# Varying a nanobody against an ArnR1-like winged helix-turn-helix protein

The target was an ArnR1-like winged helix-turn-helix domain-containing protein.

Target sequence: MRRRSYIDVLVEILNEALNGCTKTRLIYRCNLNYQSSKRHLNKLLNARLLVKVKQTSNNATLYKTSEKGKELLQVLRRAKRLISG

Starting nanobody, numbered sequentially along the chain: QLQLVESGGGLVQAGGSMRLSCAASGFTGDNTMGWHRQAPGKQRELVAKIGSLFINYDDSVKGRFTISRDNTKNTVYLQMNSLKVEDTAVYYCAAIDESGGVEETYWGQGTQVTVSS

Folding the sequences together gives this model.
């Protein structure tokens, strides 16, 4: 898994963030570097594919896949399935 | 000021039909909206939701319930056909607002649906 497409990275991020995830955990779990994480996360936030939520217990900011992001995931999974057979 | 008002509940015989309405005010009209229900002694559960591209149903209502939306009126409907006694519950409208980059969920007060055998 040396090379991922741009879309593959977006799908990984959106899947990891379905129930809320810290930035540090997203970077680690999705194998991102600093530049890649800035680009992908800013794109997803600006497009409202990710939203921020606050944890009530520790006031931490979590990144969570939005309702629009969940719909994008369904579109992309279906598209990949059709292409791959 | 964001508000959700449900209407259309009541008493219906098993096998019958009923339509619920949820009027939304203060929303932009592209919010994901849906219906949840809570039967006595049970947790509130998703029944149906409608987003921009997809509609999702709980398996127990597929083929019997239809969610739809009139964006000109900011109103979401739940058409319930072939009603069963186990559909008896308080039905709540929900809307998710993500316009500020932070998720917020809004709930209506609920409307009682009672299905008699």
């Amino acid at each position: 898994m040396r090379r991922r497409s741009y879309i593959d990275v977006l799908v990984e991020i959106l899947n990891e963030a379905l129930n809320g995830c810290t930035k540090t955990r997203l970077i680690y779990r999705c194998n991102l570097n600093y530049q890649s994480s800035k680009r992908h996360l800013n794109k997803l936030l600006n497009a409202r594919l990710l939203v921020k939520v606050k944890q009530t217990s520790n006031n931490a900011t979590l990144y969570k896949t939005s309702e629009k992001g969940k719909e994008l995931l369904q579109v992309l999974r279906r598209a990949k399935r059709l292409i791959s057979g | 000021q964001l508000q959700l008002v449900e209407s259309g509940g009541g008493l219906v015989q098993a096998g019958g039909s009923m339509r619920l309405s949820c009027a939304a005010s203060g929303f932009t009209g592209d919010n994901t909206m849906g219906w949840h229900r809570q039967a006595p002694g049970k947790q509130r559960e998703l029944v149906a939701k409608i987003g921009s591209l997809f509609i999702n149903y709980d398996d127990s209502v597929k083929g019997r319930f239809t969610i739809s939306r009139d964006n000109t009126k900011n109103t979401v409907y739940l058409q319930m056909n072939s009603l069963k006694v186990e559909d008896t519950a308080v039905y709540y409208c929900a809307a998710i607002d993500e316009s500020g980059g932070v998720e917020e969920t809004y709930w209506g007060q609920g409307t009682q649906v009672t299905v008699s055998s």

All structures and binding outcomes here were predicted by computation, and none was measured.

## 1. Tyrosine at 51, aspartate at 102

The variant with tyrosine in place of the nanobody's Gly51 and aspartate in place of its Val102 was predicted to bind far less tightly than the starting design, the first incumbent. Gly51 in CDR2 had only grazed target Glu71, while Val102 in CDR3 had brushed target Val51 and Lys52. The variant could not be placed reliably on the target. A bulky ring may have crowded CDR2, or a charge may have suited the surface near Val51 poorly, but the two effects could not be separated.

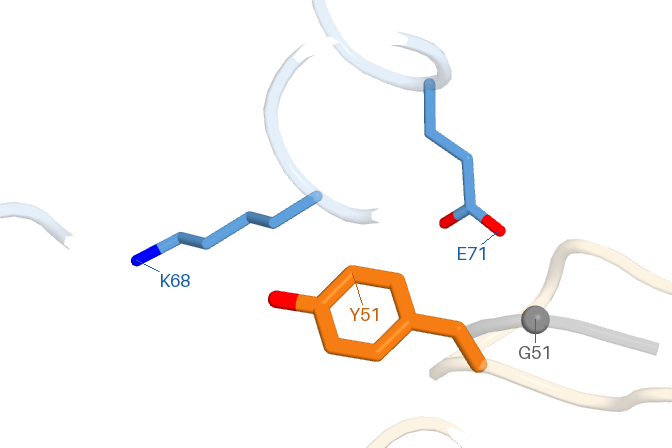
Tyrosine in place of Gly51, with the old residue in gray, the new side chain in orange, and target Lys68 and Glu71 in blue. Dashes in these pictures mark polar contacts in a single prediction; the discussion ignores those that don't recur across predictions.

## 2. Arginine at 53, tyrosine at 101

Binding was modelled for arginine in place of Leu53 together with tyrosine in place of Gly101, and the pair hurt it badly. Leu53 had rested against target Glu71 and hydrogen-bonded to it through the backbone. Gly101 had shared a backbone-to-backbone hydrogen bond with target Lys52. No convincing complex emerged, and disturbing either loop could have been responsible.

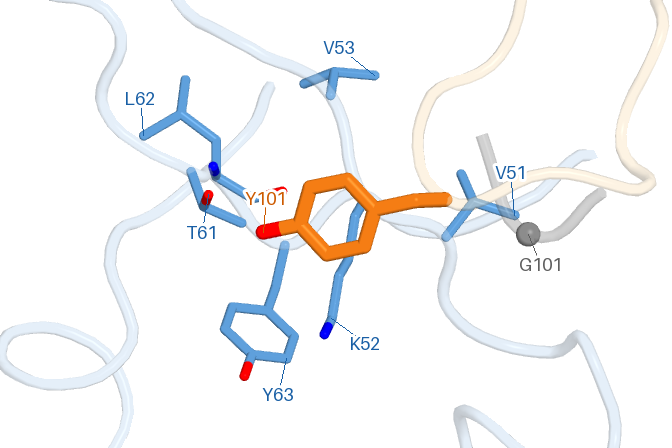
Tyrosine in place of Gly101, overlaid on the incumbent's pose, with target Val51, Lys52, Val53, Thr61, Leu62 and Tyr63.

## 3. Glycine at 99, serine at 101

The mutant with glycine in place of Ser99 and serine in place of Gly101 was expected to bind much less avidly than the incumbent. Ser99 had made only glancing contact with target Arg48, whereas Gly101 had bonded to the target's backbone. With the glycine shifted two places along CDR3, the binding mode became uncertain. Glycine permits backbone angles that other residues resist, so its exact position may have mattered.

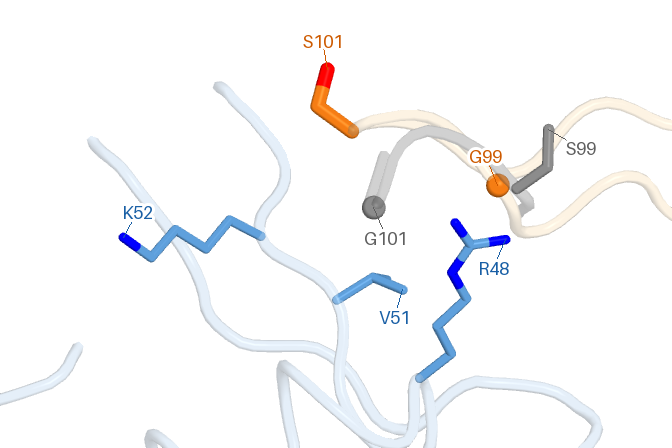
Glycine in place of Ser99 and serine in place of Gly101, with target Arg48, Val51 and Lys52.

## 4. Asparagine at 54

With asparagine in place of Phe54, the nanobody was predicted to bind far less tightly than the incumbent. Phe54 had lain across Glu71, Gln74 and Val75 on a target helix, with its backbone hydrogen-bonded to Glu71. The variant had no dependable pose. A small polar amide was probably a poor substitute for a ring that could cover valine and the carbon stems of its polar neighbours.

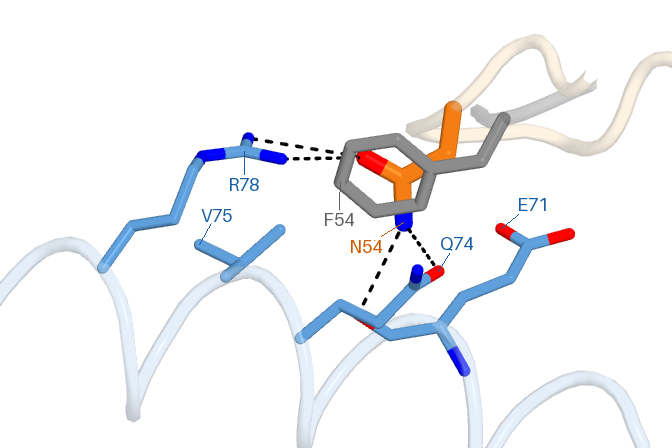
Asparagine in place of Phe54, with target Glu71, Gln74, Val75 and Arg78.

## 5. Histidine at 52

Histidine in place of Ser52 neither helped nor hurt computed binding appreciably. The hydrogen bond to target Glu71 survived, plausibly because it came from the nanobody's backbone. Elsewhere, Ser99 gained a backbone hydrogen bond to target Arg48, while Leu53 lost its packing against Glu71. The starting design remained the incumbent.

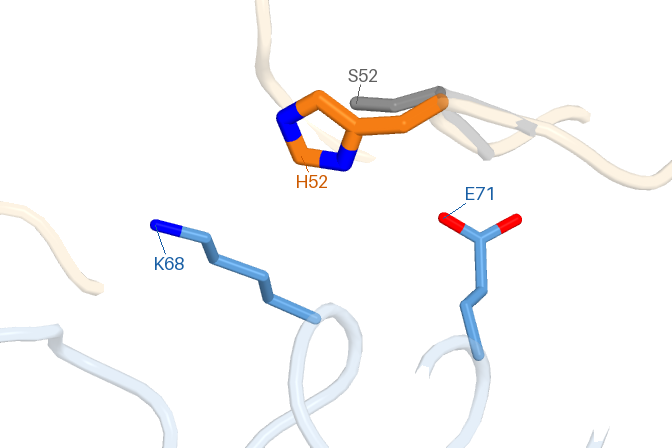
Histidine in place of Ser52, with target Lys68 and Glu71.

## 6. Glycine at 54, threonine at 99

The mutant carrying glycine in place of Phe54 and threonine in place of Ser99 was expected to bind far more weakly than the incumbent. It could not be positioned with confidence. Glycine removed the ring that had covered the target helix, while threonine altered a residue that had scarcely reached target Arg48. Variant 4 made the missing ring the likelier cause, although threonine could have contributed.

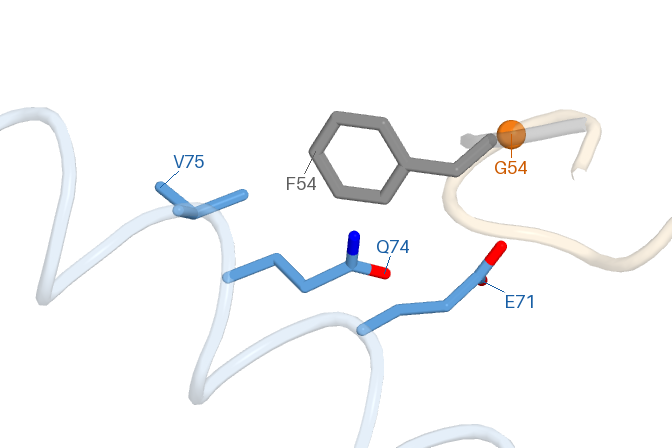
Glycine in place of Phe54, overlaid on the incumbent's pose, with target Glu71, Gln74 and Val75.

## 7. Valine at 101

The variant with valine in place of Gly101 was predicted to bind much less tightly than the incumbent. Where glycine had bonded to the backbone of target Lys52, valine left no trustworthy contacts to inspect. Unlike variants 2 and 3, this one isolated position 101. All three were consistent with a close approach between backbones that left little room for a side chain.

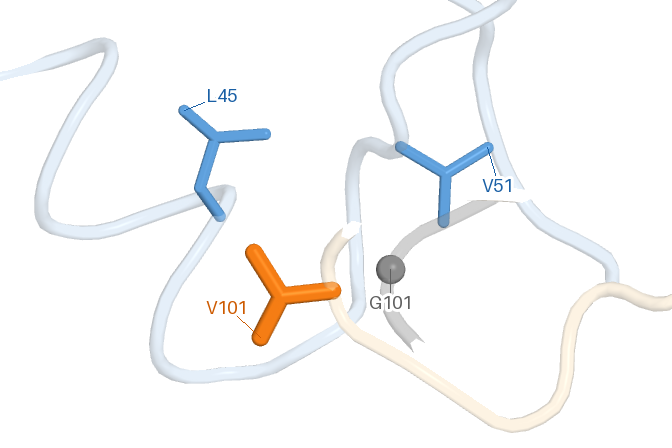
Valine in place of Gly101, with target Leu45 and Val51.

## 8. Tyrosine at 103

Binding was computed for tyrosine in place of Glu103, which weakened it sharply. Glu103 had leaned against target Lys64 and formed a salt bridge with it. The variant yielded no reliable complex, perhaps because a large neutral ring could not replace that pairing of opposite charges.

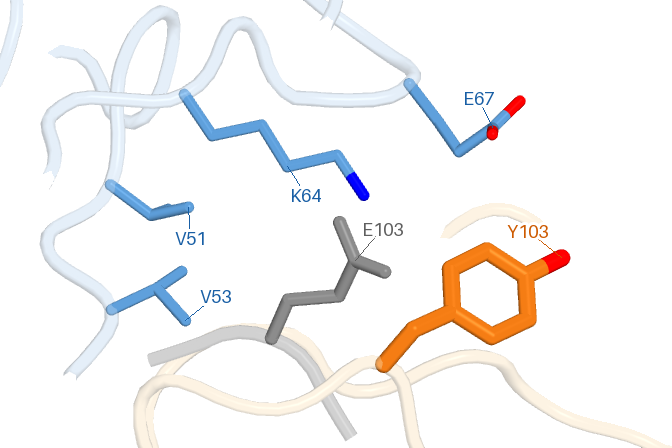
Tyrosine in place of Glu103, with target Val51, Val53, Lys64 and Glu67.

## 9. Isoleucine at 52

The mutant with isoleucine in place of Ser52 was expected to bind much as the incumbent did, and it was not kept. Once again, the backbone hydrogen bond to target Glu71 persisted. The nanobody's Glu98 and Ser99 gained backbone hydrogen bonds to target Arg48, while its Leu53 and Glu103 lost their packing against target Glu71 and Lys64, respectively. Tolerance of both histidine and isoleucine suggested that position 52 worked mainly through its backbone.

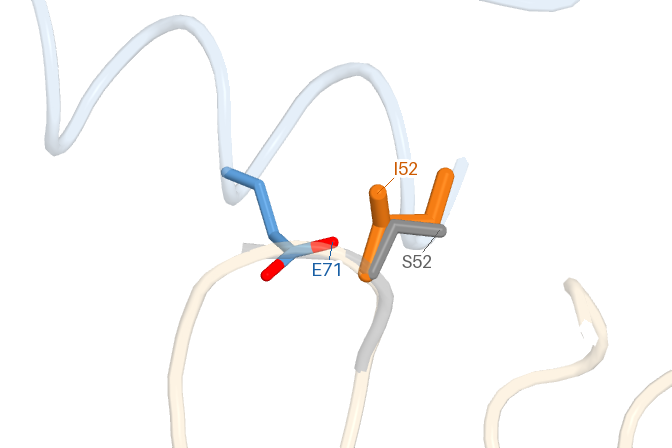
Isoleucine in place of Ser52, with target Glu71.

## 10. Tryptophan at 102

The variant with tryptophan in place of Val102 was predicted to bind far more tightly than the incumbent. Valine had only skimmed target Val51 and Lys52, but tryptophan spread across Lys52, Val53, Lys54 and Thr61 on the target's strands. The nanobody's Ser99 also gained a backbone hydrogen bond to target Arg48.

Lysine carries its charge at the end of a long hydrocarbon stem, so a patch of lysine, valine and threonine can offer considerable nonpolar surface. The broad indole ring probably covered an area that valine was too short to reach. This variant became the incumbent, and Trp102 was carried forward.

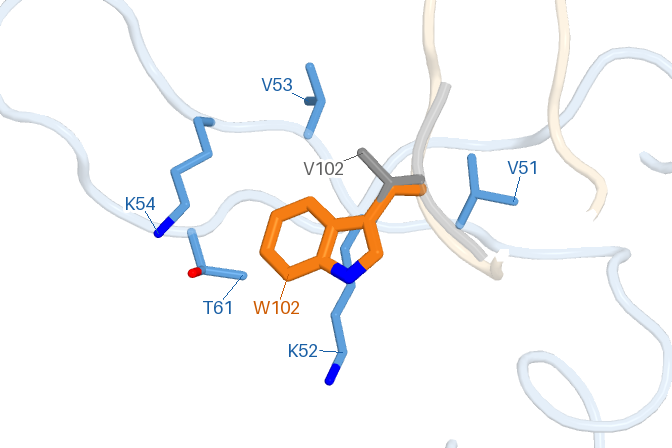
Tryptophan in place of Val102, with target Val51, Lys52, Val53, Lys54 and Thr61.

## 11. Lysine at 54

Binding was modelled for lysine in place of Phe54, which hurt it severely. In the new incumbent, Phe54 had covered target Glu71, Gln74, Val75 and Arg78. Lysine kept only a faint contact with Gln74, and nanobody positions 53 and 54 both lost their backbone hydrogen bonds to Glu71. The ring may therefore have helped seat this stretch of CDR2, and a positive charge near Arg78 may have added to the cost.

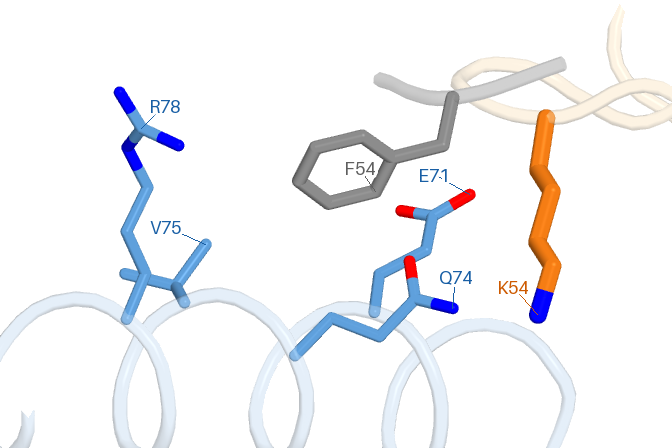
Lysine in place of Phe54, with target Glu71, Gln74, Val75 and Arg78.

## 12. Threonine at 52, asparagine at 54

The mutant with threonine in place of Ser52 and asparagine in place of Phe54 was expected to bind less avidly than the incumbent. Both positions kept their backbone hydrogen bonds to target Glu71. Asn54 still sat against target Glu71 and Gln74, and added hydrogen bonds to Gln74 and the backbone of Glu71, but it no longer covered Val75 or Arg78.

The extra polar contacts apparently did not repay the lost packing. The setback was milder than in variant 4, possibly because Trp102 now steadied the complex, though a role for Thr52 could not be excluded.

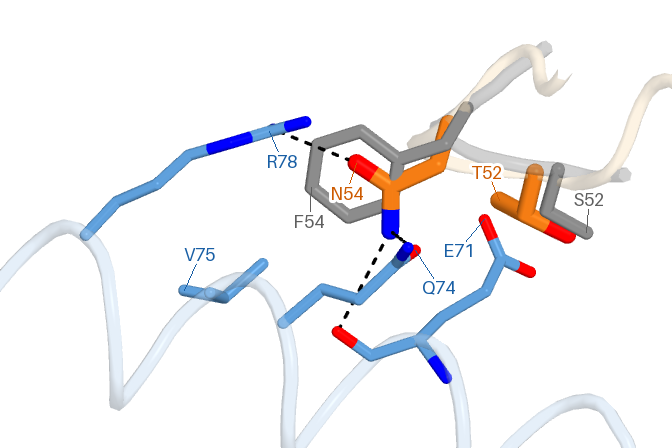
Threonine in place of Ser52 and asparagine in place of Phe54, with target Glu71, Gln74, Val75 and Arg78.

## 13. Glutamate at 100, valine at 103

The variant with glutamate in place of Gly100 and valine in place of Glu103 was predicted to bind far less tightly than the incumbent. Position 100 hardly reached target Arg48 before or after. Val103 retained a backbone-to-backbone hydrogen bond with target Lys52 and settled against target Val53, but the packing and salt bridge with target Lys64 disappeared. Together with variant 8, this pointed to the value of that charge pair, although Glu100 might also have strained the loop.

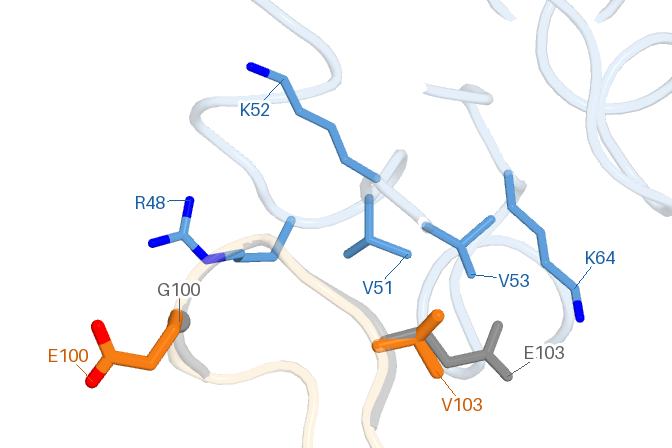
Glutamate in place of Gly100 and valine in place of Glu103, with target Arg48, Val51, Lys52, Val53 and Lys64.

## 14. Tyrosine at 32, serine at 100

Binding was computed for tyrosine in place of Thr32 alongside serine in place of Gly100, and the pair improved it. Thr32 in CDR1 had packed only against target Glu67. Tyrosine extended that contact to target Lys68 and Glu71, and hydrogen-bonded to Glu71 and the backbone of Lys68. The nanobody's Ser52 also gained a further hydrogen bond to Glu71.

A ring tipped with a hydroxyl seemed well suited to these long, charged side chains. Ser100, like glycine, merely brushed target Arg48, so the visible changes centred on Tyr32, but neither replacement was tested alone. Both joined Trp102 in the new incumbent.

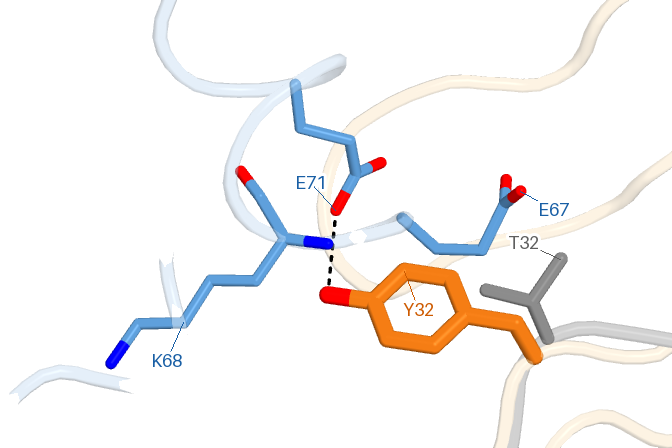
Tyrosine in place of Thr32, with target Glu67, Lys68 and Glu71.

## 15. Arginine at 98

The mutant with arginine in place of Glu98 was expected to bind much less avidly than the incumbent. Glu98 had sat close to the like charge of target Glu67, so reversing its charge might have looked attractive. Yet it had also nestled against target Val51, Ser66 and Glu67 and hydrogen-bonded to the backbone of Glu67. Arginine, which gave no credible pose, is larger and donates hydrogen bonds where glutamate accepts them. Local fit probably outweighed the repulsion.

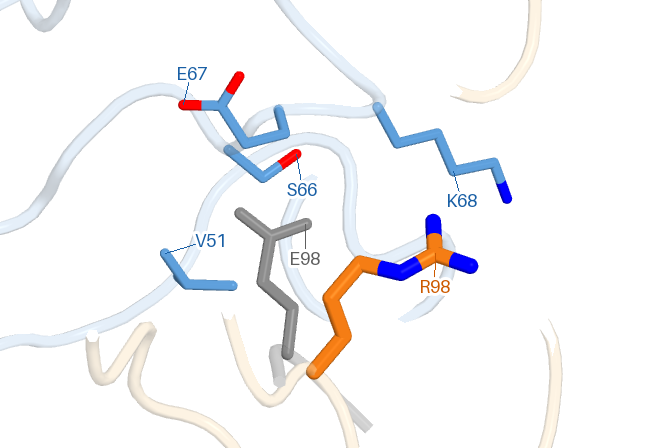
Arginine in place of Glu98, overlaid on the incumbent's pose, with target Val51, Ser66, Glu67 and Lys68.

## 16. Leucine at 51

The variant with leucine in place of Gly51 was predicted to bind far less tightly than the incumbent, and its placement on the target was uncertain. Glycine's marginal contact with target Glu71 did not explain so large a loss. As with tyrosine in variant 1, the added side chain may have crowded or reshaped CDR2.

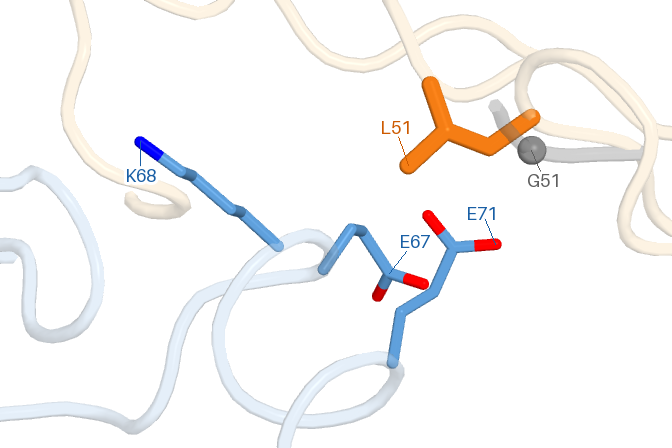
Leucine in place of Gly51, overlaid on the incumbent's pose, with target Glu67, Lys68 and Glu71.

## What the predictions favored

The best design was variant 14, carrying Tyr32, Ser100 and Trp102. Its interface was modelled with confidence, and it was predicted to bind far better than the start.

Final sequence: QLQLVESGGGLVQAGGSMRLSCAASGFTGDNYMGWHRQAPGKQRELVAKIGSLFINYDDSVKGRFTISRDNTKNTVYLQMNSLKVEDTAVYYCAAIDESSGWEETYWGQGTQVTVSS

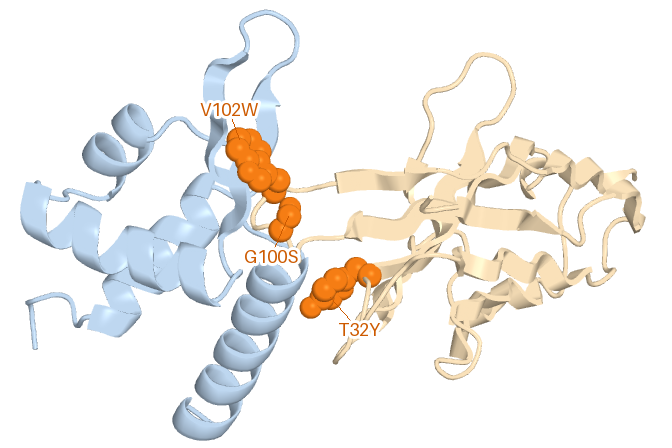
The whole final complex, with the target in pale blue, the nanobody in pale orange and the side chains that differ from the start as orange spheres.

The predictions favored a binder that engaged both the target's helix and its strands. On the helix, that meant an aromatic Phe54, a CDR2 backbone bonded to target Glu71, and Tyr32, tested only alongside Ser100. The nanobody's Glu98 fitted against target Ser66 and Glu67. Its Lys49 and Ile96 also met Glu67, through a salt bridge and packing respectively, but were never varied. On the strands, the preference was for a broad aromatic side chain at binder position 102 and an acidic one at 103 to pair with target Lys64.

Binder position 52 tolerated quite different side chains. The changes to avoid, according to the predictions, were adding bulk at Gly51 or Gly101, trading the ring at 54 for a small or polar residue, putting arginine at 98, and removing the negative charge at 103.